Engineer: Which surface of the target does this nanobody cover? The target is CysO-cysteine peptidase from Actinomycetota: MLRIDRSIYDQIVAHARRDHPDEACGVVAGPEGSDRPERFVEMINAERSPTFYRFDSLEQLKVWREMDDNDEEPVVIYHSHTATEAYPSRTDISYASEPGAHYVLVSTRDSDTVEFRSYRIVDGEVTEEPVQVTGGDRGGQ

The starting binder is: EVQLVESGGGVVQPGGSLRLSCVASRIDLSLYPMAWYRQTPGNQRDWLATIFSNGIEYYADSVKGRFTVSRDNAKNTVYLQMNSLRPEDTALYYCRDAEYGYWGQGTLVTVSS

Here is the predicted structure of the unmutated complex.
């Protein structure tokens, strides 16, 4: 299960919609071992295309170094699809290098619908997991 | 293994037209997006156009209105119709599948007087 704050969920969706029809991408950092996405990091899609994403190499180095310096890890790695469903392509699966991360996809194919899904990708095997958005309309806090 | 073979490149005068083809094997174009890119020496590959399986098309601003992407699913082929060609369109042209990310070998287009 991915537990994600409303503010971070909204930032991911907003980034995906803003960059449409280019694929958006980024990371949400959290404390090592916490499984808690806390720090949203929007990143540049070096492909600048509607069908692929690739982190800019200098930016990726900087962001990963900042996480190491802060005792953080990438809890969420996200990108968007612009005209297809929120499911990872075989290319996305083959390049998934963080088996402990939640892989989030947002599809911007329908401007009226938020299509936000989370996957675990371990040794090339994809498993969809539930998404719980917190900090919104939860009763009895 | 996915294979992509581009063809239709050649030498053309400014203002001329060419139609590029990309024949795919071991990937069903009815299911997956296909894209066209080009590359000039010393530069990264530039995205030009994408056609999705549902028929949606996106174009880079530099080619919008001059280039048209299309496909024939029965022939498992995607096309790039290039009109009003300019010298700056001289490049090696590639197709790329969106599922596996493979590139073709490229086809050379030269626009010169």
């Amino acid at each position: 299960m991915l537990r994600i704050d409303r503010s971070i969920y909204d930032q991911i969706v907003a980034h995906a919609r803003r960059d449409h029809p280019d694929e958006a991408c980024g990371v949400v950092a959290g404390p090592e071992g916490s499984d808690r996405p806390e720090r949203f990091v929007e990143m540049i899609n070096a492909e600048r295309s509607p069908t692929f994403y690739r982190f800019d190499s200098l930016e990726q180095l900087k962001v990963w170094r900042e996480m190491d310096d802060n005792d953080e890890e990438p809890v969420v790695i996200y990108h968007s699809h612009t005209a297809t469903e929120a499911y990872p392509s075989r290319t996305d699966i083959s390049y998934a290098s963080e088996p402990g991360a939640h892989y989030v996809l947002v599809s911007t194919r329908d401007s009226d619908t938020v299509e936000f899904r989370s996957y675990r990708i371990v040794d090339g095997e994809v498993t969809e997991e539930p998404v719980q958005v917190t900090g919104g309309d939860r009763g009895g806090q | 293994e996915v294979q992509l073979v581009e063809s239709g490149g050649g030498v053309v005068q400014p203002g001329g037209s060419l139609r590029l083809s990309c024949v795919a094997s071991r990937i069903d174009l009815s299911l997956y997006p296909m894209a066209w890119y080009r590359q000039t020496p010393g530069n990264q590959r530039d995205w030009l156009a994408t056609i999705f399986s549902n028929g949606i098309e996106y174009y880079a601003d530099s080619v919008k209105g001059r280039f048209t992407v299309s496909r024939d699913n029965a022939k498992n082929t995607v096309y790039l119709q290039m009109n009003s060609l300019r010298p700056e369109d001289t490049a090696l042209y590639y197709c790329r599948d969106a599922e596996y990310g493979y590139w073709g070998q490229g086809t050379l287009v030269t626009v010169s007087s």

Analyst: A patch made mostly of loops, around the target's His20, Glu47 to Phe52 and Ala83, plus the helical Arg90 and Thr91. Every structure and outcome here is computed, with nothing measured in a lab. Each mutant is compared with the best design so far, the reference, and residues are numbered sequentially along each chain.

Engineer: Does the binder mutant with Ile56Val, Tyr58His and Tyr100Val outperform the starting design?

Analyst: No, it is predicted to underperform badly. In the reference, Tyr58 hydrogen-bonds to the target's His20 and rests against Pro21 and Pro50, Tyr100 hydrogen-bonds to Arg90 and Thr91, and Ile56 grazes Ala83. The mutant has no reliable pose, so its contacts cannot show which substitution is responsible.

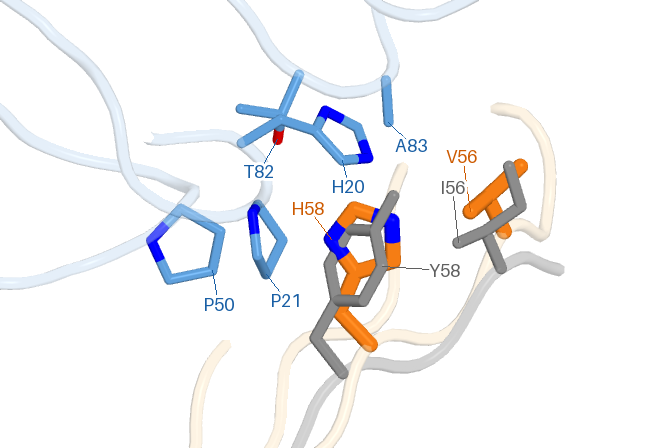
Tyr58His and Ile56Val near the target's His20, Pro21 and Ala83, with old side chains gray, new ones orange and target residues blue. The close-ups each come from a single predicted structure, whose polar contacts are dashed; the description keeps to bonds found in a majority of the models.

Engineer: Is Thr50Val with Tyr58His and Ala98Gly worth pursuing?

Analyst: Yes, it is predicted to bind better, and it becomes the reference. In CDR2, His58 gives up the tyrosine's bond to His20 but hydrogen-bonds to the target's Thr82, including its backbone, while still touching Pro21. Val50 keeps the contact with the target's Pro50 and loses Thr51. Gly98 only brushes the target's Thr51 and Phe52, where alanine packed. In the framework, Tyr37 gains a hydrogen bond to Ser49 and Asp46 a salt bridge to Arg48. The shorter polar ring may suit Thr82, though the substitutions share the credit.

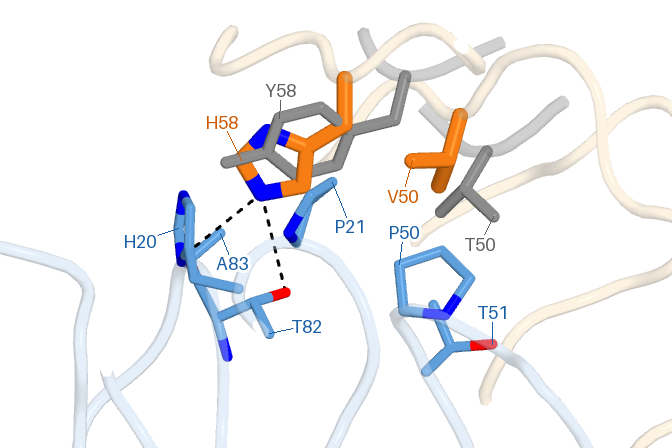
Tyr58His and Thr50Val beside the target's His20, Pro21, Pro50 and Thr82.

Engineer: Do Pro33Met, Phe52Met and Glu99Pro bring about stronger binding?

Analyst: No, predicted binding weakens sharply, and no dependable pose emerges. The binder's Pro33 lies against the target's Thr51, its Phe52 covers Thr51, Ala83 and Thr84, and its Glu99 forms a salt bridge with Arg90. Flexible methionines may replace those rings poorly, and proline has neither a charge nor a backbone NH.

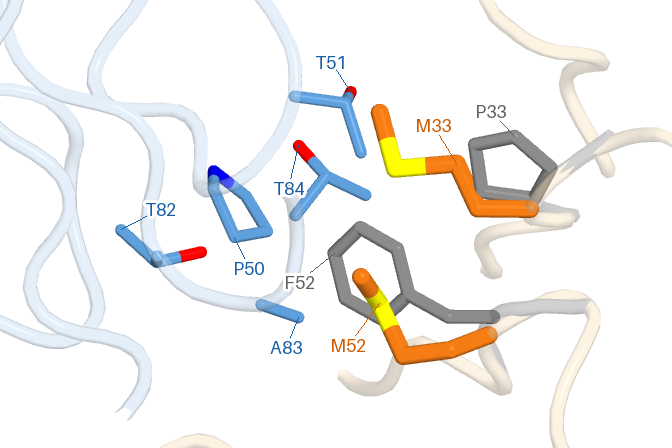
Phe52Met and Pro33Met overlaid on the reference, by the target's Thr51, Ala83 and Thr84.

Engineer: After Tyr100Leu and Gly101Ile, how well does it bind?

Analyst: Probably far less well than before. In the reference CDR3, Tyr100 leans on the target's Arg90, and Gly101 just reaches the target's Phe52. The mutant's placement is uncertain, but a branched side chain replacing glycine could crowd the interface or restrict the loop.

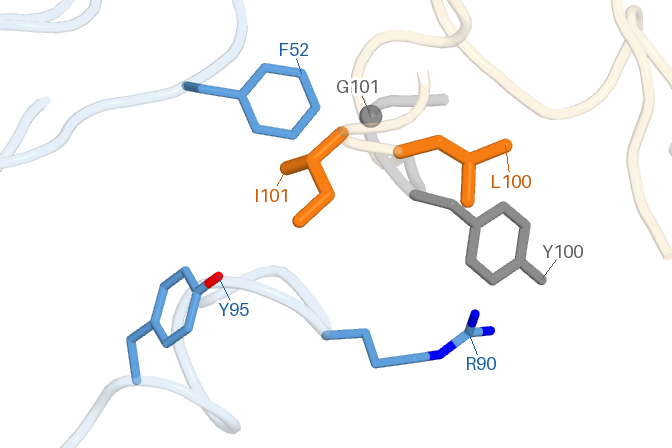
Tyr100Leu and Gly101Ile overlaid on the reference, near the target's Phe52, Arg90 and Tyr95.

Engineer: Is the mutant with Asn54Arg and Arg96Trp worse than the reference?

Analyst: Yes, much worse in the prediction, with no credible docking. The binder's Asn54 hydrogen-bonds to the backbone of Ala83, while Arg96 pairs with the target's Glu47 and packs against its Phe52. Tryptophan cannot supply that positive charge, and arginine may be too long to reproduce the asparagine's bond.

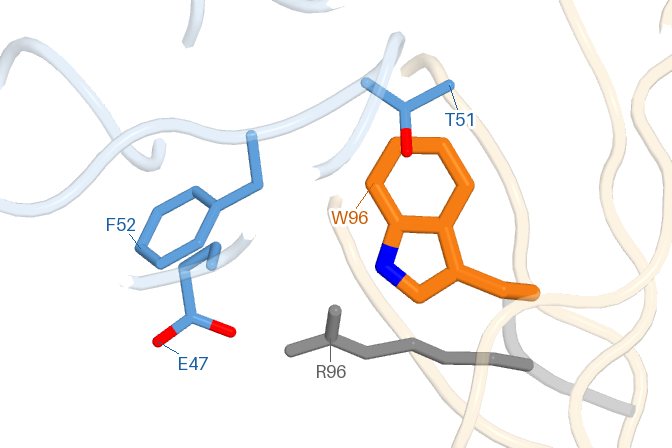
Arg96Trp beside the target's Glu47, Thr51 and Phe52.

Engineer: Does Glu99His with Gly101Trp outperform the reference?

Analyst: No, it is expected to fall far short. Histidine removes the negative charge facing the target's Arg90, and tryptophan adds great bulk where glycine sits close to the target's Phe52. Either could matter, and no trustworthy pose is available to separate them.

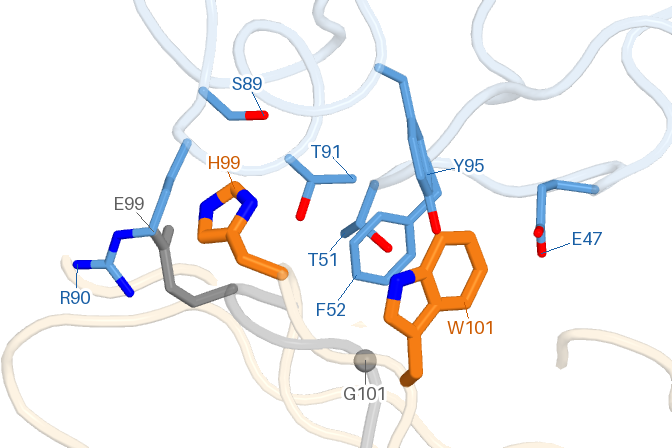
Glu99His and Gly101Trp overlaid on the reference, near the target's Phe52, Arg90 and Thr91.

Engineer: Is the combination of Val50Ser, Ile56Tyr and Glu99Gln worth pursuing?

Analyst: No, it is predicted to bind far worse and finds no convincing position. The reference's Val50 and Ile56 make nonpolar contacts with the target's Pro50 and Ala83. Serine is smaller and polar, and tyrosine is bulkier. Glutamine keeps glutamate's shape without its charge, but the accompanying substitutions prevent a clean test of that charge.

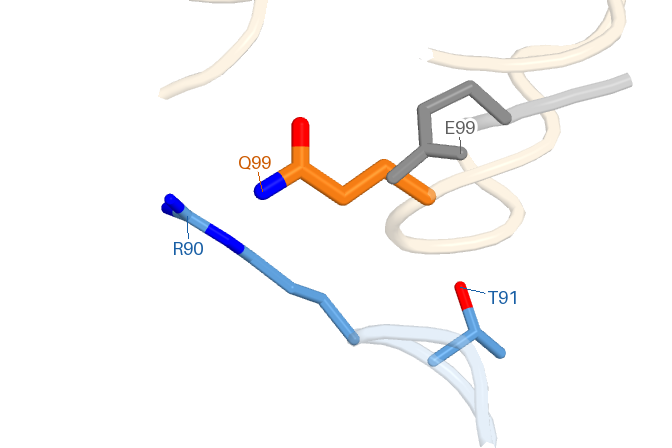
Glu99Gln next to the target's Arg90 and Thr91.

Engineer: Do Phe52Trp and Tyr100Phe strengthen binding?

Analyst: No, modelled binding weakens, plainly though not drastically. Trp52 keeps the phenylalanine's contacts with the target's Thr51, Ala83 and Thr84 and adds Pro50, but the binder's His58 loses a hydrogen bond to Thr82. Phe100 only skims Arg90, where tyrosine packed. The larger ring at 52 may nudge CDR2 out of place, so touching more of the target need not help.

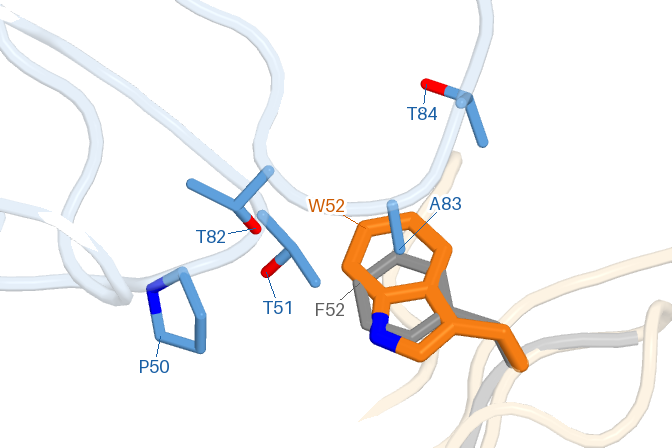
Phe52Trp among the target's Pro50, Thr51, Thr82, Ala83 and Thr84.

Engineer: How well does it bind after Arg96Leu and Glu99Tyr?

Analyst: Probably much less well, and the pose is unresolved. These substitutions remove the binder's charged partners for the target's Glu47 and Arg90. Uncharged replacements could pack there, but presumably cannot make up for the salt bridges.

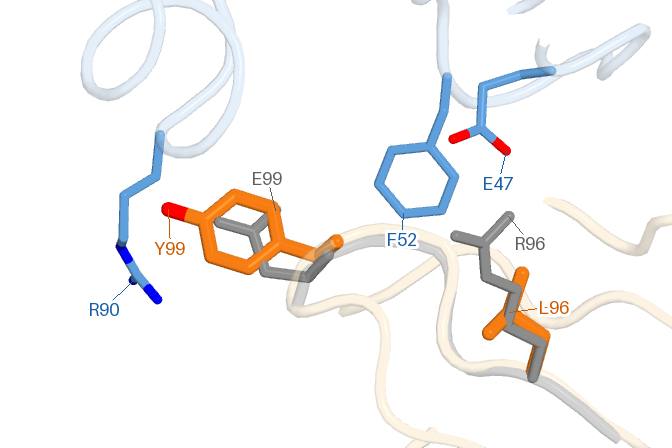
Glu99Tyr and Arg96Leu overlaid on the reference, by the target's Glu47, Phe52 and Arg90.

Engineer: Is Glu99Pro with Tyr100His worse at binding?

Analyst: Yes, it is predicted to be far worse, without a well-defined complex. Besides pairing with the target's Arg90, Glu99 uses its own backbone to hydrogen-bond to Thr91. Proline removes the charge and could distort that backbone, while histidine alters the neighboring contact with Arg90.

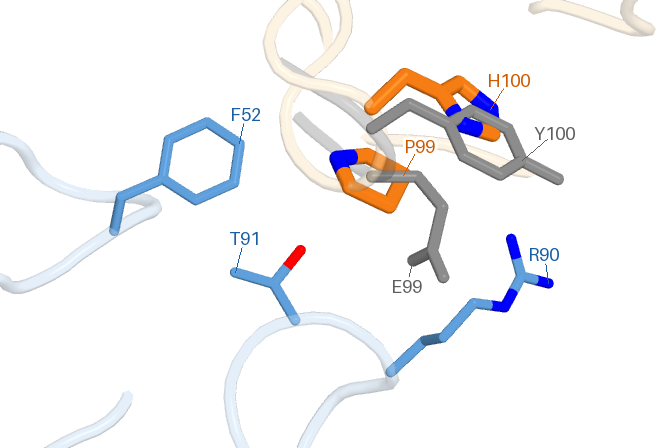
Tyr100His and Glu99Pro overlaid on the reference, near the target's Phe52, Arg90 and Thr91.

Engineer: Does the mutant with Pro33Val, Val50Phe and His58Ile outperform the reference?

Analyst: No, it underperforms by a wide computed margin and cannot be placed reliably. Isoleucine's side chain cannot make the hydrogen bonds that His58 offers the target's Thr82. Phenylalanine may overfill the space beside the target's Pro50, and valine changes the CDR1 contact with Thr51.

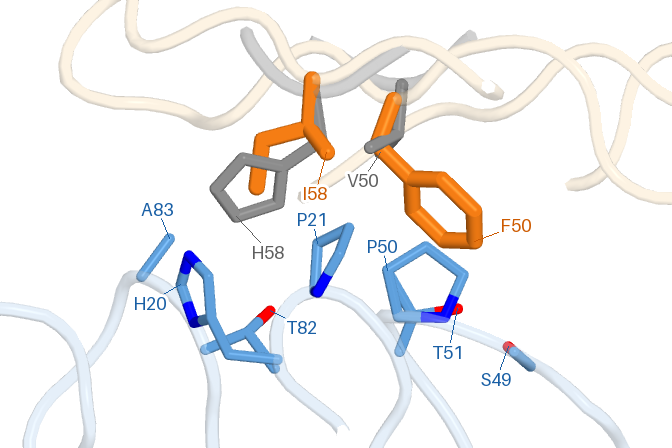
His58Ile and Val50Phe overlaid on the reference, by the target's Pro21, Pro50 and Thr82.

Engineer: Is Tyr32Asp with Tyr100Val worth pursuing?

Analyst: Yes, it is predicted to bind far better, and it becomes the new reference. In CDR1, Tyr32 has no lasting contact, whereas Asp32 forms a salt bridge with the target's Arg90. Val100 only grazes that arginine, where tyrosine packed. Glu99 no longer shows its salt bridge, but packs against Arg90 and hydrogen-bonds to the backbone of Arg90 and Thr91. The backbone of Gly98 gains a bond to Thr51, while Tyr37 loses its bond to Ser49.

The new charge pair is a plausible cause, perhaps with valine making room, but neither substitution is isolated. Tyr100Val and Tyr58His both appear in the much weaker first mutant too, so a poor combination does not rule out its parts.

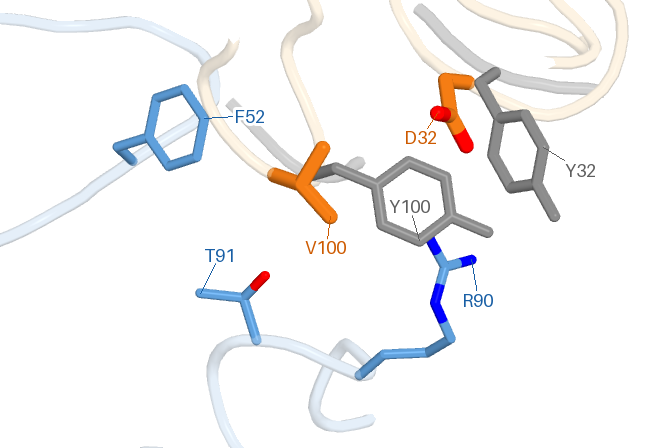
Tyr100Val and Tyr32Asp near the target's Phe52, Arg90 and Thr91.

Engineer: Do Arg96Glu, Val100Met and Gly101Pro bring about stronger binding?

Analyst: No, binding is predicted to drop steeply, leaving no reliable pose. Glutamate at 96 would face the target's Glu47, probably turning attraction into repulsion. The binder's Val100 and Gly101 touch the target only lightly, but a longer side chain and a rigid proline could reshape CDR3.

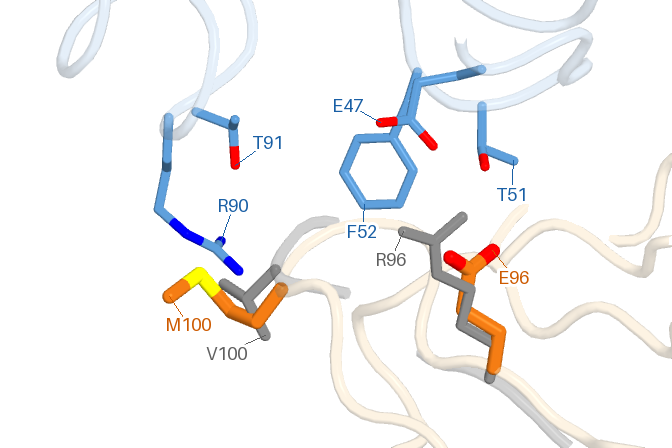
Arg96Glu and Val100Met beside the target's Glu47, Phe52 and Arg90.

Engineer: After Glu99Leu and Val100Asn, how well does it bind?

Analyst: Probably far less well, with no clear binding position. Leucine's side chain cannot reproduce the hydrogen bonds of Glu99 around the target's Arg90 and Thr91. That seems likelier to matter than losing valine's faint contacts, although the two changes come together.

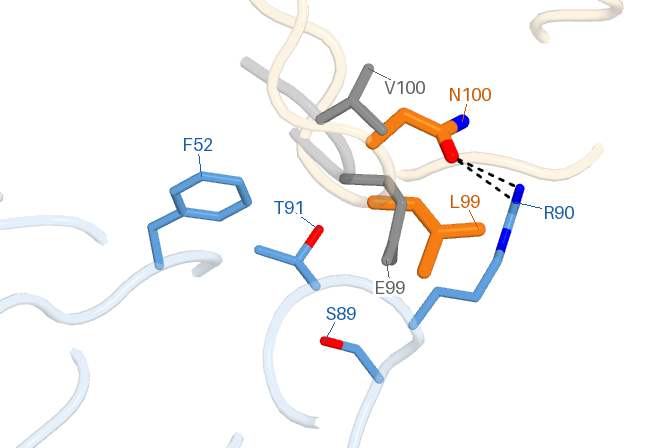
Glu99Leu and Val100Asn by the target's Ser89, Arg90 and Thr91.

Engineer: Is the mutant with Val50Gly, Phe52Gln and Ile56Leu worse than the reference?

Analyst: Yes, far worse by prediction, and its pose is again uncertain. These CDR2 residues form a nonpolar face against the target's Pro50, Thr51 and Ala83. Glycine removes a side chain, glutamine replaces a ring with a polar group, and leucine shifts the branching, which together probably spoil the fit.

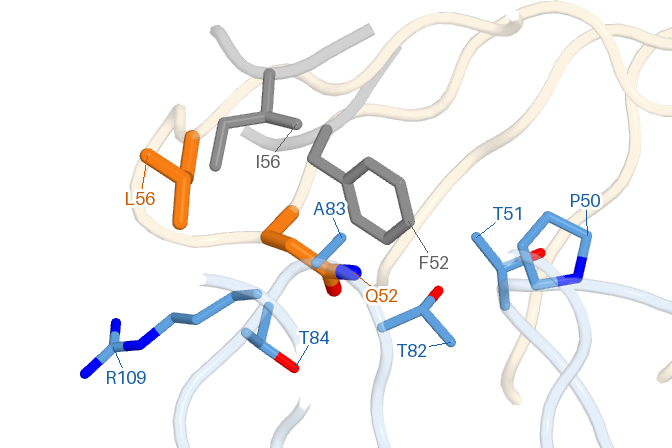
Phe52Gln and Ile56Leu near the target's Pro50, Thr51 and Ala83.

Engineer: Which design is best overall?

Analyst: The one carrying Tyr32Asp, Thr50Val, Tyr58His, Ala98Gly and Tyr100Val. It is predicted to bind far better than the start, though its modelled interface is only moderately certain. Its sequence is: EVQLVESGGGVVQPGGSLRLSCVASRIDLSLDPMAWYRQTPGNQRDWLAVIFSNGIEHYADSVKGRFTVSRDNAKNTVYLQMNSLRPEDTALYYCRDGEVGYWGQGTLVTVSS

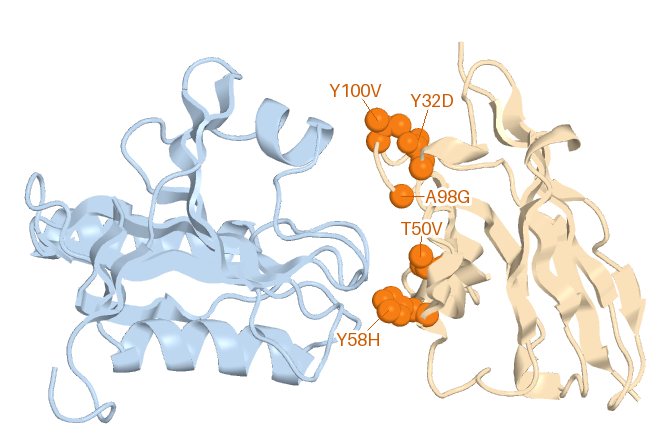
The final complex, with the target pale blue, the binder pale orange and side chains that differ from the start as orange spheres.

Engineer: What does this target want from a binder?

Analyst: The predictions favor complementary charges: the binder's Asp32 against the target's Arg90, and Arg96 against Glu47. They favor hydrogen bonds from Glu99 to Arg90 and Thr91, His58 to Thr82, Asn54 to Ala83, and the Gly98 backbone to Thr51. The binder's Pro33, Trp47, Val50, Phe52 and Ile56 supply nonpolar packing across the target's Pro21, Pro50, Thr51 and Ala83, and a small valine is enough at 100.

They disfavor replacing Arg96 or Glu99, putting bulk or proline at 101, and enlarging or stripping the nonpolar CDR2 face. Since every mutant combines substitutions, these preferences remain inferences at any single position.